Q: What is the target, and how does the starting design sit on it?

A: The target is a tetratricopeptide repeat-containing protein from Allokutzneria, and the binder is a 76-residue minibinder. Every structure and binding outcome here is computed, not measured.

Q: Take these as the sequences.

Target: MKHSKDLGTHRALPHGTRGLPSGRADITVGRWYLAAAEAHEGTDRGRSLVRAEQAVQSLETALNSLTDADEYELAIVMHGLGRAHRLLGQDEIARHCMEFADRSLHRFGMSVDQAVAAAVDPRAEAVRRHQVSA

Starting binder: SESRRERIAELRAFIQKLMRMIRDIDRREAAAEEEEEEEEEEEPPDSEPDARSLARLRASLSRLLRKLMRWLESLV

Co-folded model of the target and the binder:
């Protein structure tokens, strides 16, 4: 972001940063839509597809909120996009999203479930901080 | 360092795949518009997706491509 010079100063957010964890909220919403889509997959195909499209929209919104410091969340978002695109019958892009996510998580030494739990659960986050400093 | 180089390389590879997929969709749409003049509505049912489905997929690929290029730019 080389446009953050004096012309576009850092006062875009009053009081420094009011940054909500909006990327995390959109990830949570997207994963709720995924669970709903999967629950309907065998019983209501039309509803399943609608929920999968909603999941894609929420996860893409989350992606827009992430910065290059959020590589952890990027992997979570890509994993979710892979699941959603598979439900939509878009297997090629689903595979690429999933492969990207798995490679990233492997470098971090975490499964996606561990990453999600750490990002959502404050107790898991506190334990993770303790283990890193140990 | 080397880990950063590997992540940049993976992003570039993914971006190239997205561009290829978009090009393939555009080629299929152009070919279909030239050839679909008769009664090929009885085509095999488990074949290619509809034009509207491809348009939606193309739009998603384009949005993802734009975001990944911005992400790559911030790392370089």
């Amino acid at each position: 972001m080389k446009h953050s010079k004096d012309l576009g100063t850092h006062r875009a957010l009053p009081h420094g940063t009011r940054g909500l964890p909006s990327g995390r909220a959109d990830i949570t919403v997207g994963r709720w839509y995924l669970a709903a889509a999967e629950a309907h997959e065998g019983t209501d195909r039309g509803r399943s597809l609608v929920r999968a499209e909603q999941a894609v929209q929420s996860l893409e919104t989350a992606l827009n909120s992430l910065t290059d410091a959020d590589e952890y969340e990027l992997a979570i978002v890509m994993h979710g996009l892979g699941r959603a695109h598979r439900l939509l019958g878009q297997d090629e892009i689903a595979r690429h999203c999933m492969e990207f996510a798995d490679r990233s998580l492997h470098r971090f030494g975490m499964s996606v479930d561990q990453a999600v739990a750490a990002a959502v659960d404050p107790r898991a986050e506190a334990v993770r901080r303790h283990q890193v400093s140990a | 360092s080397e880990s950063r180089r590997e992540r940049i390389a993976e992003l570039r590879a993914f971006i190239q795949k997205l561009m290829r997929m978009i090009r393939d969709i555009d080629r299929r749409e152009a070919a279909a518009e030239e050839e679909e003049e008769e009664e090929e509505e009885e085509e095999p049912p488990d074949s290619e997706p509809d034009a509207r489905s491809l348009a939606r997929l193309r739009a998603s690929l384009s949005r993802l491509l734009r975001k990944l290029m911005r992400w790559l730019e911030s790392l370089v």

Which parts meet?

A: Binder helix 1 lies along the target's H96, F100, R103 and R107. Helix 2 runs past target Q90, E60 and the loop from L66 to D68. Each round's substitutions are made in the binder and compared with the baseline, the best design so far.

Q: What is the expected outcome of F14Y?

A: Probably greatly diminished binding. F14, on helix 1, nestles among target M78, I93, H96, C97 and F100, while the tyrosine variant has no reliable placement. Its hydroxyl may not suit this largely nonpolar pocket.

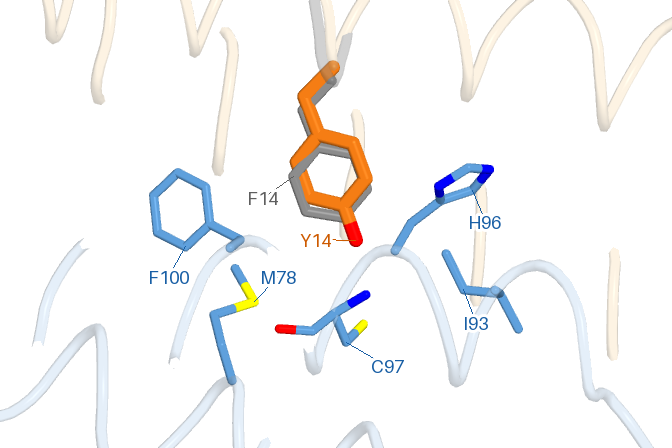
F14Y overlaid on the earlier pose near target M78, H96 and F100, with the old side chain gray, the new orange and target residues blue. Here and below, any dashes link polar atoms that lie close in one sampled model; the description keeps to bonds found in a majority of the models.

Q: Suppose L75G is introduced. What happens to binding?

A: Predicted binding drops sharply. Either residue only grazes target D68, so contacts explain little. Glycine may destabilize the end of helix 2.

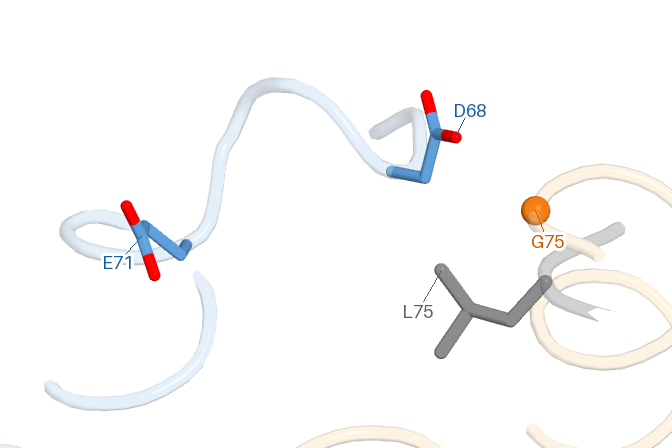
L75G beside target D68 and E71.

Q: Do L11M and R56K together gain affinity?

A: No, they reduce predicted affinity. Position 11 still rests against target F100, and position 56, on helix 2, keeps its salt bridge to target E53. The contacts reveal neither the cause nor which substitution is responsible.

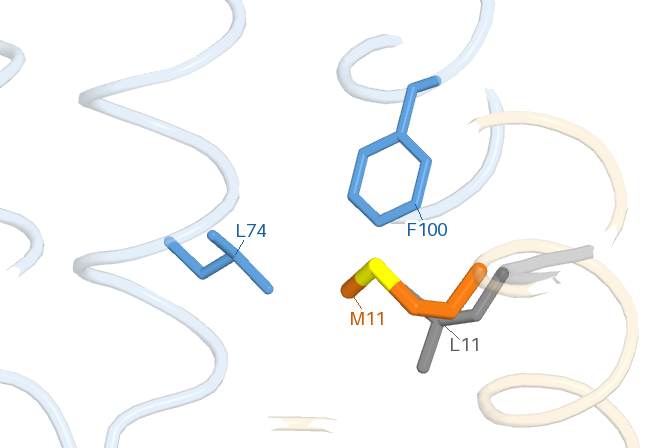
L11M near target L74 and F100.

Q: Where does R7L stand relative to the baseline?

A: About level in predicted binding. On helix 1, R7 forms a salt bridge with target E71 but sits near the like-charged target R107. Leucine still touches E71, and losing both attraction and repulsion may even out.

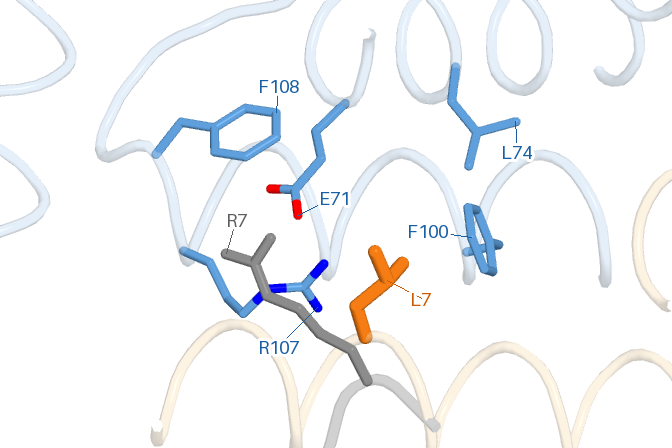
R7L near target E71, L74 and R107.

Q: Report the expected outcome of L57T.

A: Likely severely impaired. L57, on helix 2, leans against target Q90, and with threonine the binder's placement becomes uncertain. A shorter, beta-branched side chain may fit poorly here.

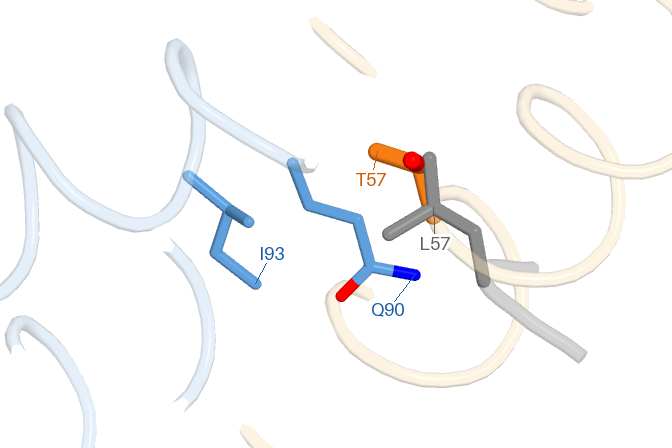
L57T beside target Q90 and I93.

Q: Is the variant with F14M and W71A a stronger binder?

A: No, it is predicted to be far weaker. The binder shifts, and neither new residue holds a steady contact. F14's pocket contacts go, as does W71's coverage of the target loop and L74. Removing both aromatic rings probably costs too much packing, though their shares are unknown.

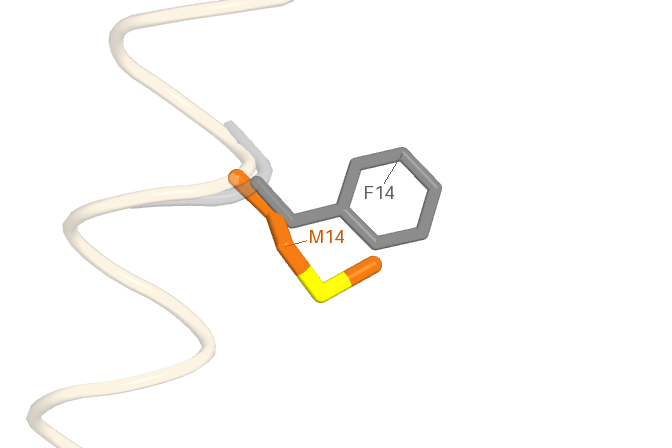
F14M with the old binder overlaid on the new pose, and no target residue close enough to draw.

Q: What is expected from L18F with R63Q?

A: Probably unchanged binding. On helix 1, L18 skims target I93, whereas F18 meets target H96. On helix 2, Q63 touches target E60 without the former salt bridge. Binder F14 moves off target M78, I93 and C97 toward E99, so gains and losses may cancel. The baseline stays.

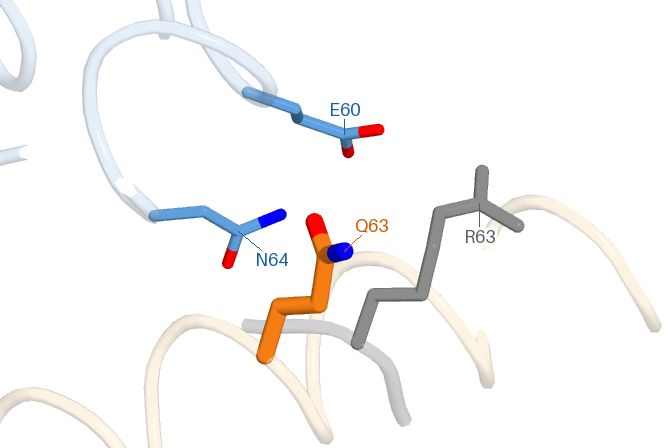
R63Q near target E60 and N64.

Q: What happens with F14L and L68Y?

A: Modelled binding falls steeply. The binder adopts another pose, where neither position keeps steady contact. Both originally touch target M78, so a smaller residue at 14 and a bulkier one at 68, on helix 2, may spoil a shared fit.

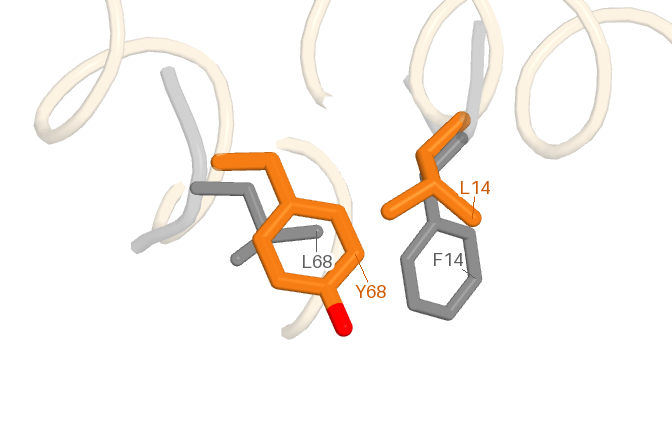
F14L and L68Y with the old binder overlaid on the new pose, and no target residue close enough to draw.

Q: Do R7E and L68H raise affinity?

A: No, predicted affinity is much lower, and no dependable pose emerges. Glutamate would face the acidic target E71, and histidine would bring polarity to target M78. Either could contribute.

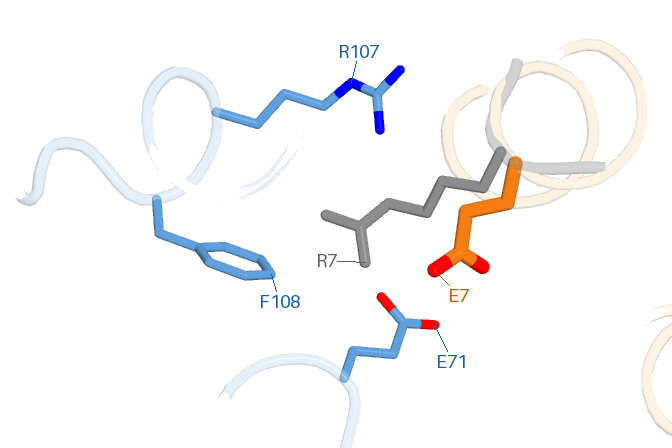
R7E overlaid on the earlier pose near target E71, R107 and F108.

Q: Where does L57I with S60A stand?

A: Far behind the baseline in the predictions. I57 still meets target Q90, and A60, like the serine, only brushes target E60 and H85. Binder F14 loses target I93 and binder R56 its salt bridge, although binder K17 gains one with target E99. The pair leaves the cause unresolved.

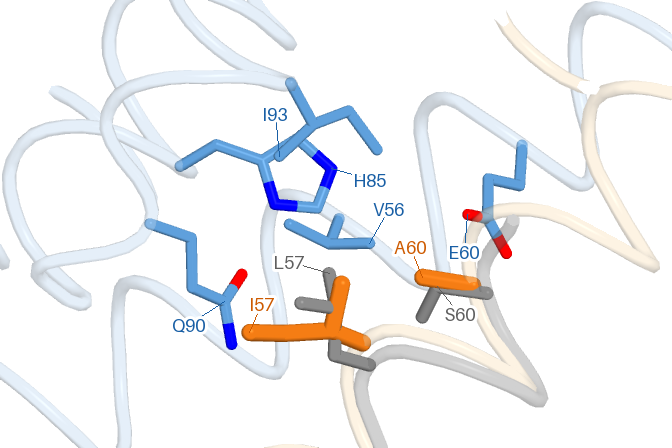
L57I and S60A near target E60, H85 and Q90.

Q: Report the expected outcome of L11K with F14W.

A: Likely badly impaired, with no trustworthy pose. Lysine puts charge where leucine met target F100, and tryptophan may overfill the F14 pocket. Their effects cannot be separated.

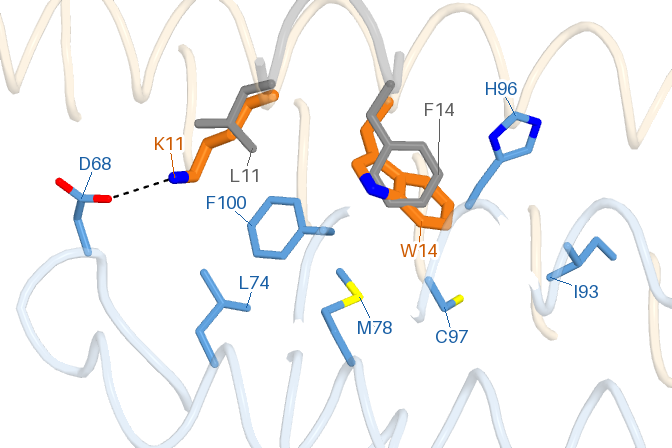
L11K and F14W near target M78, H96 and F100.

Q: Is L57I alone stronger than the baseline?

A: No, far weaker in the model, so this loss does not require S60A. The contact with target Q90 survives, and binder F14 again leaves target I93. That departure also occurs with L18F and R63Q at no net cost, so it is an incomplete explanation.

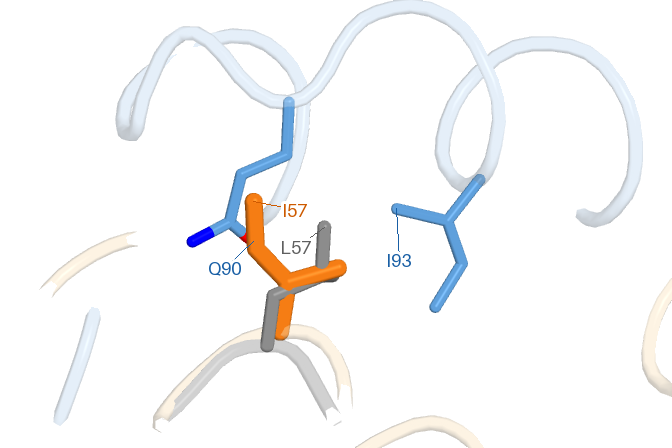
L57I beside target Q90 and I93.

Q: What is the expected outcome of L57E?

A: Probably much diminished binding. Glutamate also reaches target Q90, while binder F14 loses target I93. With threonine, isoleucine and glutamate all faring poorly, leucine's particular combination of shape and nonpolar character seems to matter.

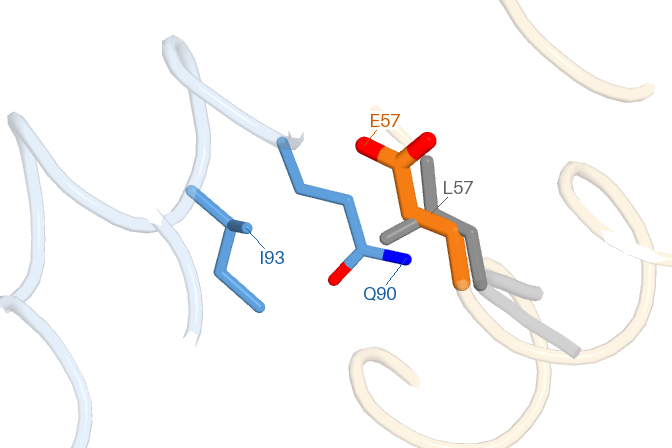
L57E beside target Q90 and I93.

Q: What happens if R7E is introduced alone?

A: Predicted binding decreases greatly, leaving no convincing pose. Since leucine is tolerated here, repulsion from target E71 is a likelier cause than simply losing the salt bridge.

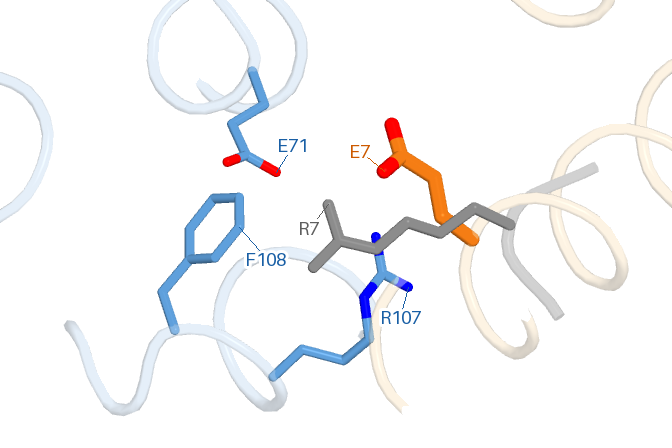
R7E near target E71, R107 and F108.

Q: Is E10D a gain-of-affinity substitution?

A: Yes, predicted affinity improves. On helix 1, E10 touches target R103 and forms a salt bridge with R107. Aspartate bridges both arginines and also contacts target F100. The shorter side chain apparently positions its charge better. E10D joins the baseline.

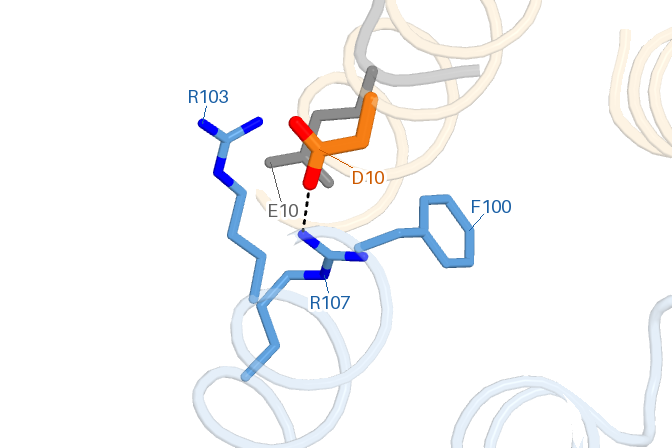
E10D near target F100, R103 and R107.

Q: Where does F14Y stand against this baseline?

A: Far behind in predicted binding. Phenylalanine's pocket contacts again give way to an uncertain pose, suggesting that D10 cannot compensate for the hydroxyl.

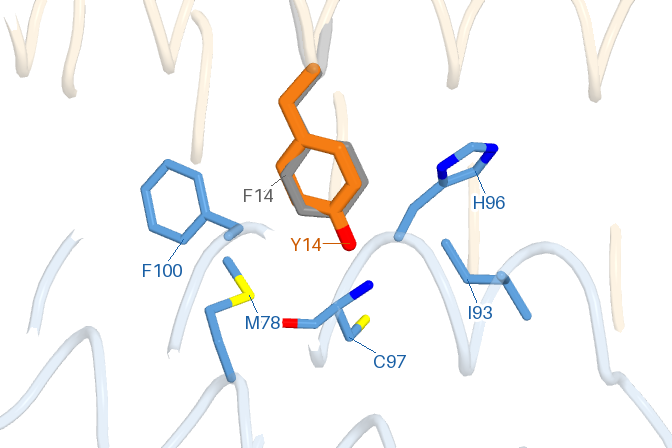
F14Y overlaid on the earlier pose near target M78, H96 and F100.

Q: Report the expected outcome of S3R with W71Y.

A: Likely improved. Early in helix 1, S3 hardly reaches target R107, whereas R3 forms a salt bridge with target E71 and lies against F108. Y71, on helix 2, gives up tryptophan's contacts with target D68 and D70, retains L66, T67 and L74, and hydrogen-bonds to the T67 backbone.

Binder R4 and E6 gain salt bridges to target D68 and R107, while binder R56 loses its bridge and L68 leaves target M78. The added polar pairing plausibly helps, but neither substitution can be credited alone. Both carry forward.

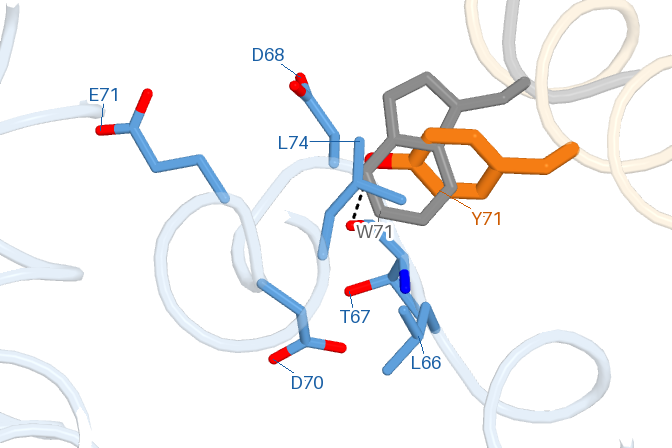
W71Y near target L66, T67, D68 and L74.

Q: Is the variant with R7L and K17I stronger?

A: No, it is predicted to be roughly equivalent, so the baseline stays. R7 now has a salt bridge and backbone hydrogen bond to target D68. Leucine loses both but still touches target E71, and binder R3 loses its bridge to E71. I17, like lysine, rests on target H96. The contacts do not explain why these losses cost so little.

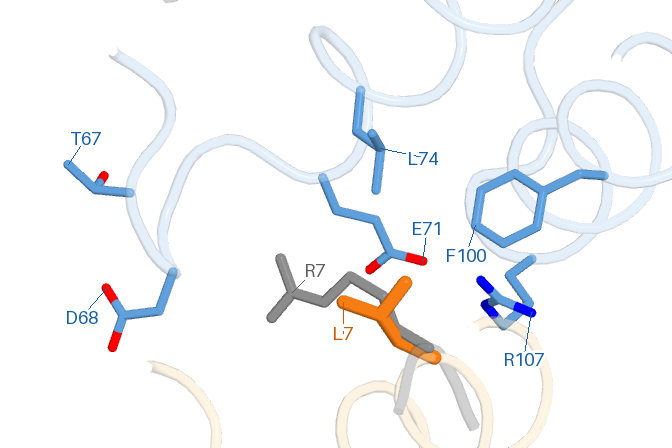
R7L near target D68, E71 and L74.

Q: What is expected from R23A with K67L?

A: Probably unchanged binding, and neither is kept. Position 23, on helix 1, has no steady target contact either way. On helix 2, L67 preserves packing with target E60 and L63 and touches N64 without lysine's hydrogen bond. Binder R70 supplies one to N64, perhaps compensating, while binder S60 loses its bond to target E60.

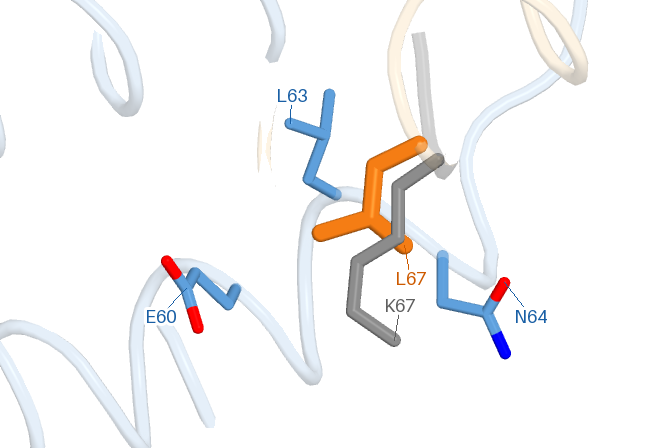
K67L near target E60, L63 and N64.

Q: Which design is best overall?

A: The one carrying S3R, E10D and W71Y. It has a confidently modelled interface and is predicted to bind better than the start.

Final binder: SERRRERIADLRAFIQKLMRMIRDIDRREAAAEEEEEEEEEEEPPDSEPDARSLARLRASLSRLLRKLMRYLESLV

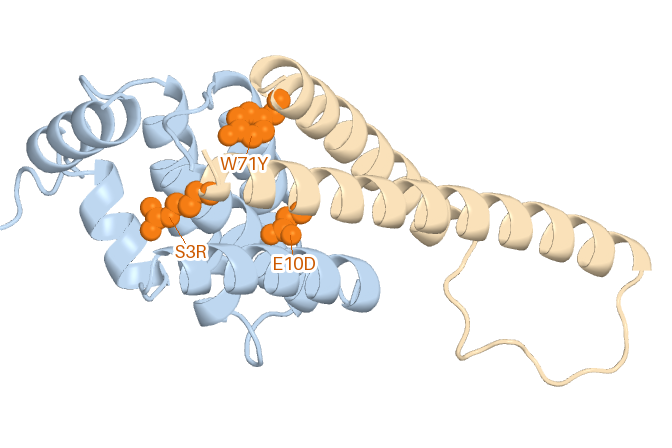
The final complex, with the target pale blue, the binder pale orange and side chains that differ from the start as orange spheres.

Q: What does this target want from a binder?

A: The predictions favor phenylalanine at binder position 14, in the target's M78, I93, H96, C97 and F100 pocket, and leucine at 57 against target Q90. Around them, they favor complementary charges: aspartate at 10 for target R103 and R107, and arginines early in helix 1 for target D68 and E71. Tyrosine at 71 along the target loop is favored together with arginine at 3. Leucines at 11 and 68 are sensible to keep, though they are only changed in pairs.

Position 7 tolerates leucine, and 17, 18, 23, 63 and 67 accept the paired substitutions tried. The predictions argue against tyrosine at 14, glutamate at 7, glycine at 75, and threonine, isoleucine or glutamate at 57.